Side-chain replacements in a nanobody modelled against a plasmid stabilization system protein

Target sequence: MARIRWTNEAEKWLRDIHDYIAQDNPIAAQRVISAIYEKAQILKDFPEIGYKHRTEPEGEIRILLYGHYRIAYLIRDKDLIDILGIFHGVMEIDRYLR

Starting nanobody sequence: QVQLQESGGGLVQAGGSLRLSCAASGTTRGFFLMGWYRQAPGKEREFVATITLGGITNYADSVKGRFTISRDNAKNTVYLQMNSLKPEDTAVYYCAVFKIYPGAETYWGQGTQVTVSS

The site centred on a helical face of the target bearing Trp13, Asp16 and Tyr20, and extended to target His88, Met91, Arg95 and Tyr96. All structures were computed, and so was every verdict on whether binding rose, fell or held steady. Numbering is sequential along each chain and follows no antibody scheme. All replacements were in the nanobody, and each mutant was built on and compared with the reference, the best design up to that point.

The mutant p.Ile56Arg altered a CDR2 residue that lay against target Lys12, Trp13 and Asp16. It was predicted to be beneficial and became the reference. Arginine kept the contacts with Lys12 and Trp13 and formed salt bridges to target Glu9 and Asp16. Its long stem and charged tip probably suited a patch where nonpolar surface adjoins acids.

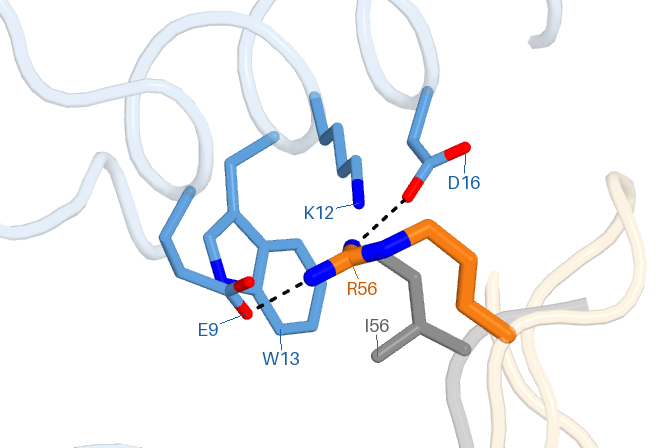
p.Ile56Arg with target Glu9, Lys12, Trp13 and Asp16, showing the old side chain in gray, the new in orange and the target's residues in blue. Dashes in these pictures mark polar contacts in a single prediction; some don't hold up in repeat predictions, and the text doesn't count them.

In CDR1, p.Phe32Pro replaced a ring touching target Trp13, Asp16, Ile17, Tyr20 and Met91. The mutant ranked far worse, and no reliable complex could be modelled. Proline probably could not fill this largely hydrophobic site, and it may also have strained the loop.

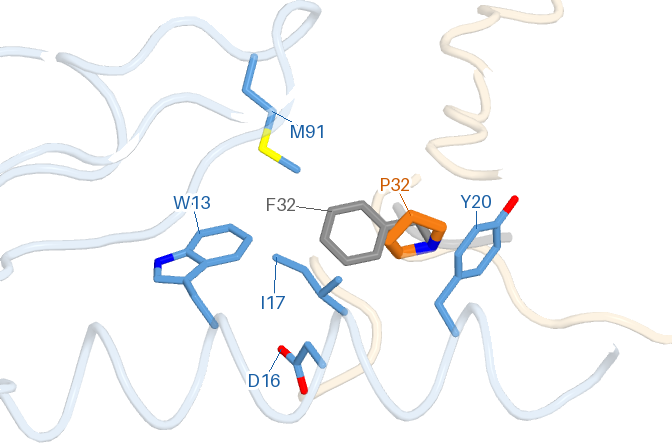
p.Phe32Pro with target Trp13, Asp16, Ile17, Tyr20 and Met91.

The pair p.Arg29His + p.Gly30Val also lay in CDR1. Arg29 had a hydrogen bond to target Tyr20 and a salt bridge to target Asp24, while the Gly30 backbone bonded to target Gln23. Predicted binding was worse. Histidine made only a hydrogen bond to Asp24, valine kept the backbone bond and leaned on Gln23, and a few contacts elsewhere disappeared. Neither replacement could be blamed individually.

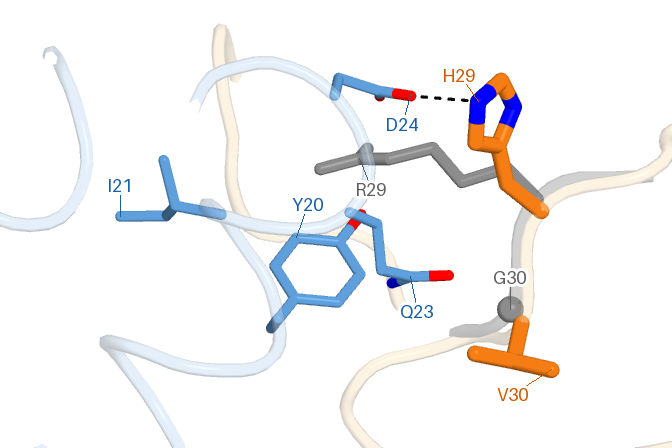
p.Arg29His + p.Gly30Val with target Tyr20, Ile21, Gln23 and Asp24.

With p.Gly30Ser, only the residue whose backbone bonded to target Gln23 was changed. The replacement was predicted to be neutral. Serine merely grazed target Tyr20 and Gln23, suggesting that the backbone bond was worth little.

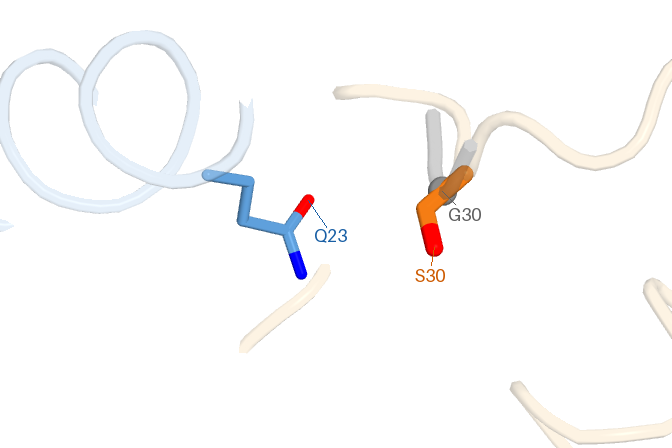
p.Gly30Ser with target Gln23.

In CDR3, p.Ile100Tyr enlarged a residue that rested on target Tyr20 and His88 and bonded to Tyr20 through its backbone. It was predicted to be deleterious. Tyrosine retained these contacts and reached target Tyr69, but nanobody Tyr37 lost a hydrogen bond to target Arg95, and nanobody Thr52 lost contact with target Asp16. The larger ring may have shifted the rest of the interface.

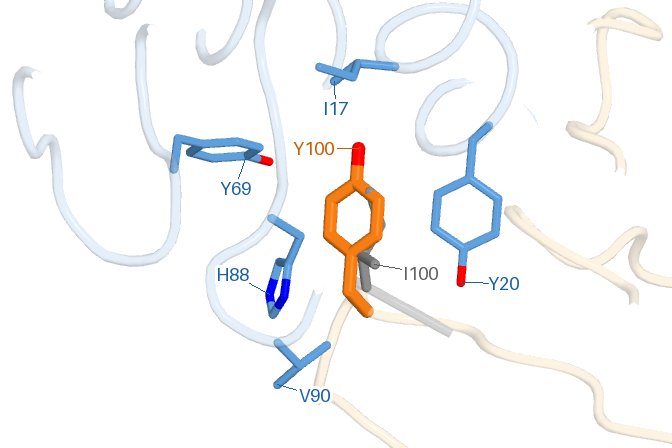
p.Ile100Tyr with target Ile17, Tyr20, Tyr69, His88 and Val90.

The replacement p.Arg29Glu reversed the charge of the residue bound to target Tyr20 and Asp24. The mutant ranked about level with the reference. This held although glutamate sat near the like charge of Asp24 and the bond from nanobody Tyr37 to target Arg95 was lost. The original salt bridge was apparently dispensable, perhaps because water screened the charges.

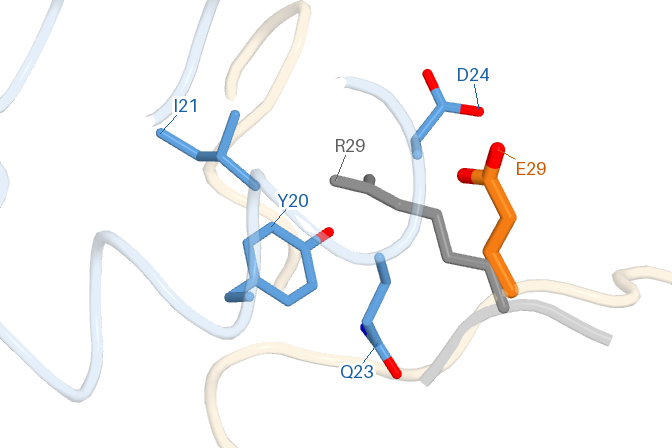
p.Arg29Glu with target Tyr20, Ile21, Gln23 and Asp24.

The mutant p.Leu33Ile exchanged a CDR1 residue touching target Met91 for its isomer. It was predicted to bind far worse and gave no trustworthy docked structure. One contact hardly explained so large an effect, although branching closer to the backbone may have disturbed the seating of neighbouring Phe32.

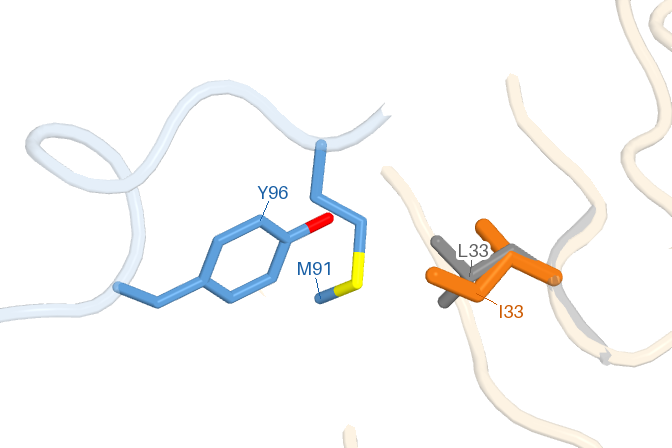
p.Leu33Ile with target Met91 and Tyr96.

In p.Gly30Arg, a long side chain was added where only the backbone had met target Gln23. This mutant ranked better and was adopted as the reference. Arginine lay along Gln23, probably supplying contact surface that glycine and serine lacked.

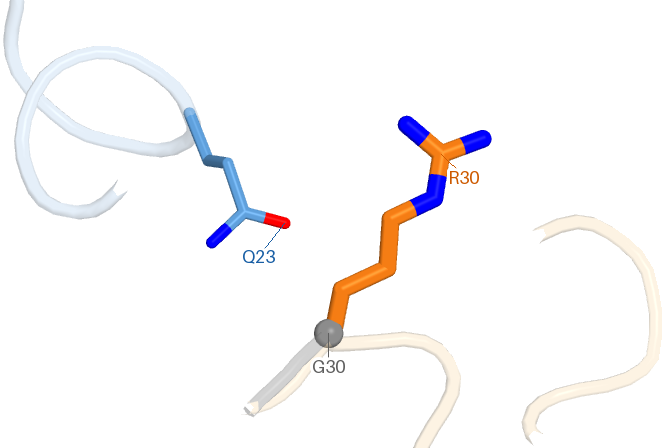
p.Gly30Arg with target Gln23.

That arginine, resting against target Gln23, was exchanged in p.Arg30Lys. No appreciable change in binding was predicted, and arginine was retained. Lysine also lay along Gln23 and bonded to it through the backbone, so either long, basic side chain seemed to serve.

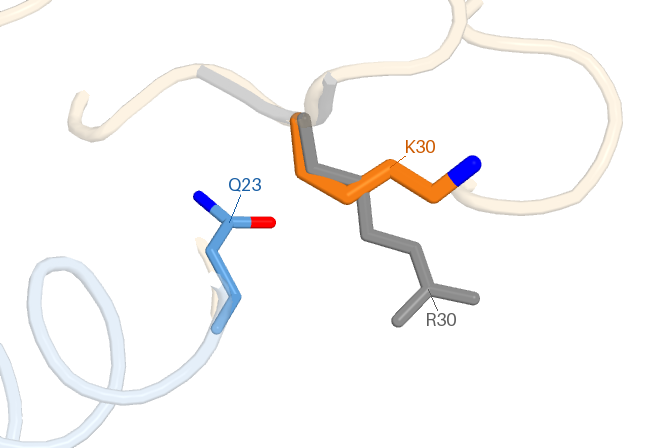
p.Arg30Lys with target Gln23.

The pair p.Arg56Tyr + p.Tyr101Met removed the arginine bridging target Glu9 and Asp16, together with a CDR3 ring touching target Tyr20, Ile21 and Ala28. The combination was predicted to be strongly deleterious. No dependable binding mode emerged, and the loss of the charge could not be separated from the loss of the ring.

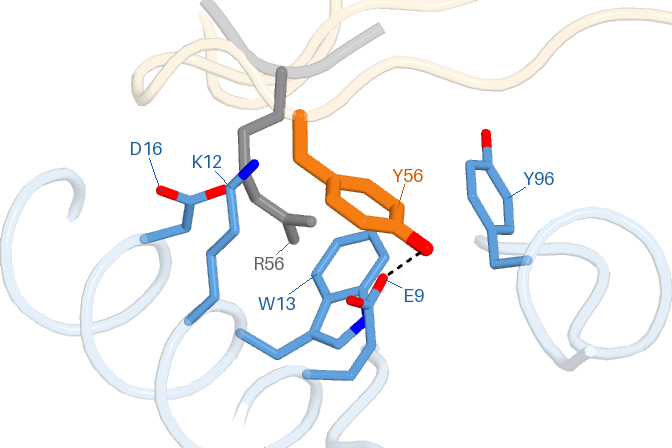
p.Arg56Tyr with target Glu9, Lys12, Trp13, Asp16 and Tyr96.

The replacement p.Phe32Val shrank the residue lying among target Trp13, Asp16, Ile17, Tyr20 and Met91. It ranked far worse. Valine reached only Tyr20 and Met91, nanobody Leu33 lost Met91, and CDR2 contacts were rearranged. Taken with the proline mutant, this implied that the site needed a large side chain and that hydrophobicity alone was insufficient.

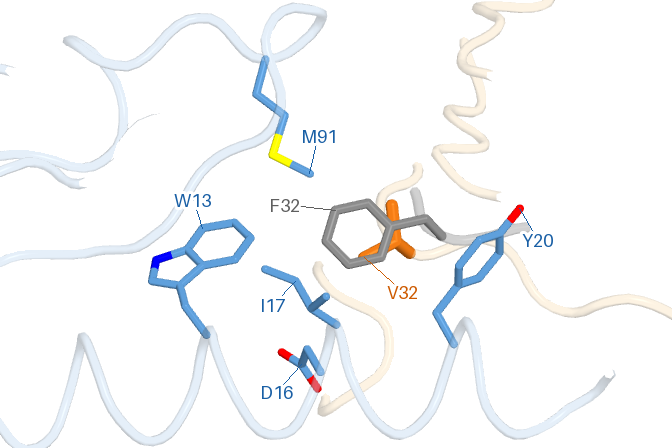
p.Phe32Val with target Trp13, Asp16, Ile17, Tyr20 and Met91.

In CDR2, p.Gly54Leu + p.Thr57Glu replaced a glycine that only brushed target Asp16 and a threonine with no consistent target contact. The pair was predicted to bind better, and both replacements entered the reference. Leucine lay against target Arg15 and Asp16, and both its backbone and nanobody Thr52 gained hydrogen bonds to Asp16. Glu57 remained clear of the target. The contacts pointed toward leucine as the cause, but neither replacement was tested alone.

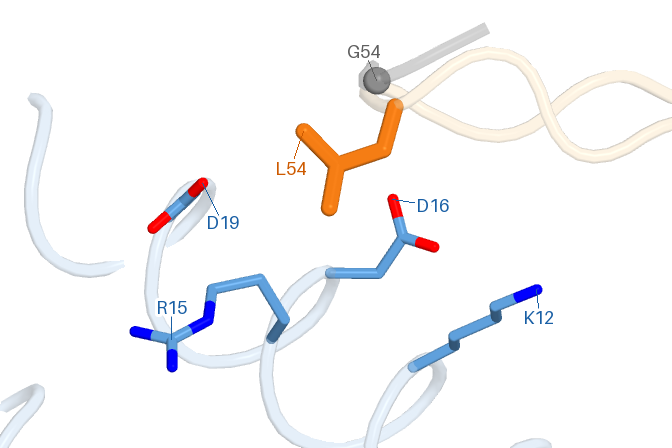
p.Gly54Leu with target Lys12, Arg15, Asp16 and Asp19.

The mutant p.Tyr101Phe removed the hydroxyl from a residue that touched target Tyr20 and Ile21 and bonded to Tyr20 through its backbone. Binding was predicted to be much worse. Phenylalanine nevertheless preserved those contacts and also touched target Ala28. The hydroxyl appeared to matter, but the contacts did not reveal why.

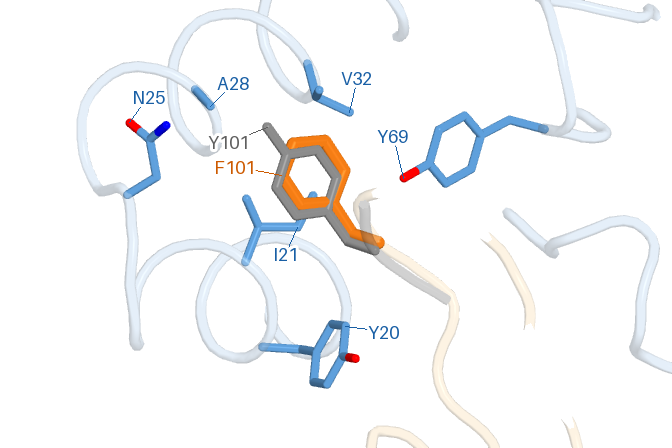
p.Tyr101Phe with target Tyr20, Ile21, Asn25, Ala28, Val32 and Tyr69.

In p.Arg56Ser + p.Tyr101Gly, small residues replaced the arginine paired with target Glu9 and Asp16 and the tyrosine beside target Tyr20 and Ile21. The mutant ranked far below the reference. Serine scarcely reached target Lys12 and Asp16, and glycine made only a backbone bond to target His88. Two anchors had probably been lost, though their shares were unresolved.

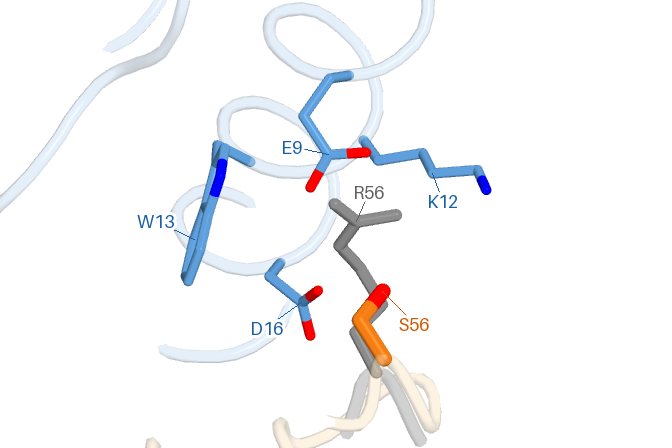
p.Arg56Ser with target Glu9, Lys12, Trp13 and Asp16.

The replacement p.Arg29Ile put a branched hydrocarbon in place of the residue bonded to target Tyr20 and Asp24. It was predicted to be highly deleterious, and the nanobody could not be placed with confidence. Since glutamate had been tolerated, this position seemed to need a flexible polar side chain more than a positive charge.

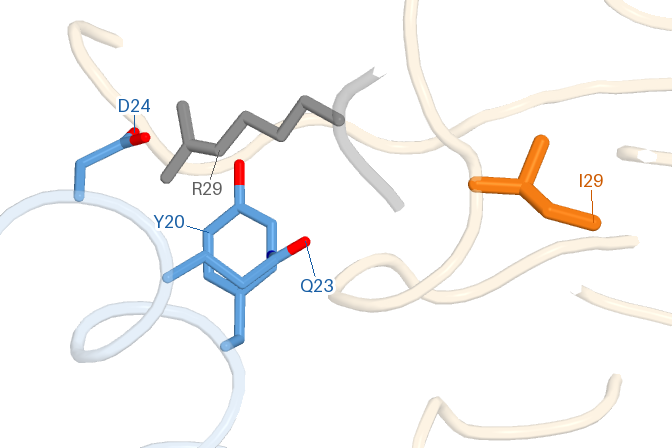
p.Arg29Ile, overlaid on the pose of the reference, with target Tyr20, Gln23 and Asp24.

The pair p.Arg56Ile + p.Thr106Glu reverted the residue bridging target Glu9 and Asp16 and changed a CDR3 threonine that stood apart from the target. It ranked worse. Isoleucine touched target Lys12 and Trp13 without salt bridges, Glu106 made no lasting contact, and nanobody Phe32, Leu33 and Thr52 each lost a contact. The result agreed with the earlier preference for arginine at position 56, although Glu106 may have contributed.

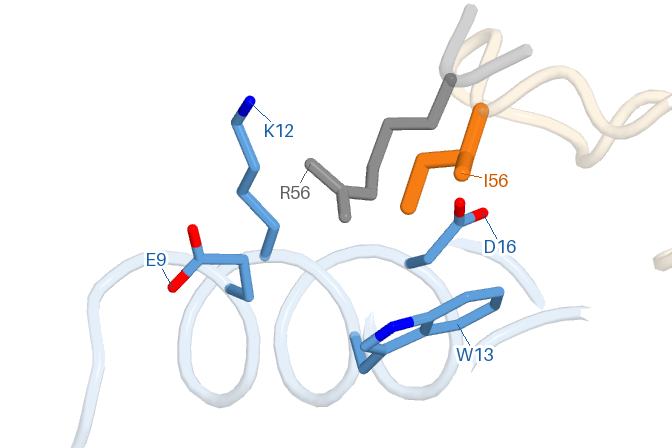
p.Arg56Ile with target Glu9, Lys12, Trp13 and Asp16.

The mutant p.Phe31Met + p.Asn58Asp altered a CDR1 residue that skimmed target Tyr20 and a CDR2 residue resting on target Tyr96. It was predicted to bind far worse. Methionine stayed marginal, while aspartate made only faint contact with target Arg95 and Tyr96 and no salt bridge. Either weaker contact at position 58 or a change in CDR1 shape could have been responsible.

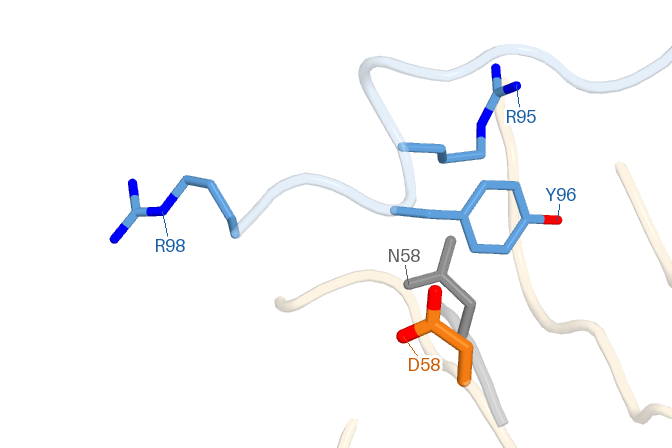
p.Asn58Asp with target Arg95, Tyr96 and Arg98.

In p.Leu53Tyr, an aromatic ring replaced a CDR2 residue touching target Tyr20. The replacement was predicted to be beneficial and was carried forward. Tyrosine covered target Asp19 as well as Tyr20, and its backbone bonded to target Asp16. A close approach between nanobody Lys64 and target Arg98, both positive, also disappeared. The broader side chain probably seated the loop better on the helix.

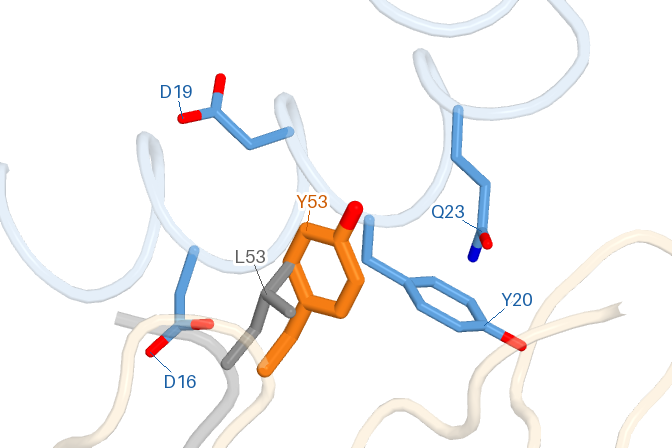
p.Leu53Tyr with target Asp16, Asp19, Tyr20 and Gln23.

The best design overall was p.Gly30Arg + p.Leu53Tyr + p.Gly54Leu + p.Ile56Arg + p.Thr57Glu. It ranked far better than the starting nanobody, and its interface was modelled with confidence.

Final nanobody sequence: QVQLQESGGGLVQAGGSLRLSCAASGTTRRFFLMGWYRQAPGKEREFVATITYLGRENYADSVKGRFTISRDNAKNTVYLQMNSLKPEDTAVYYCAVFKIYPGAETYWGQGTQVTVSS

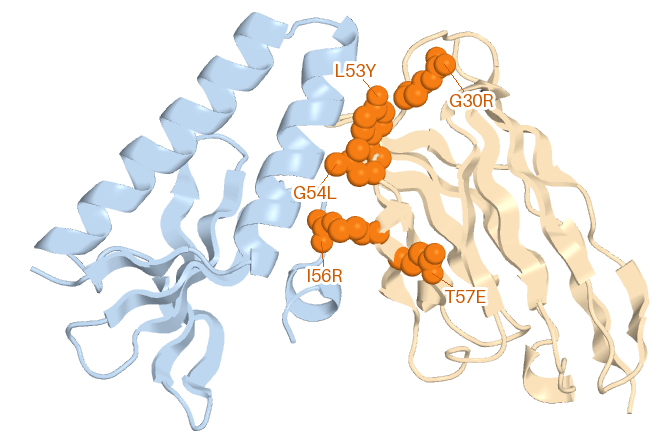
The final complex, with the target in pale blue, the nanobody in pale orange and the side chains that differ from the start as orange spheres.

The predictions favored a nanobody that filled the site between target Trp13, Ile17, Tyr20 and Met91 with a large ring at position 32, supported by Leu33. They favored flanking target Tyr20 with a compact isoleucine at 100 and tyrosines at 53 and 101, the latter with its hydroxyl intact. Arginine was preferred at 56, within reach of target Glu9 and Asp16, as was a long basic residue at 30, along target Gln23. Position 29 accepted a flexible polar residue of either charge. Leucine at 54 (introduced with Glu57) and asparagine at 58 were supported only by paired replacements.

The predictions argued against small residues at 32, isoleucine at 29 or 33, tyrosine at 100 and loss of the arginine at 56. Even replacements as conservative as p.Leu33Ile and p.Tyr101Phe carried large predicted costs, whereas the predicted gains came with larger side chains that extended contact along the target helix.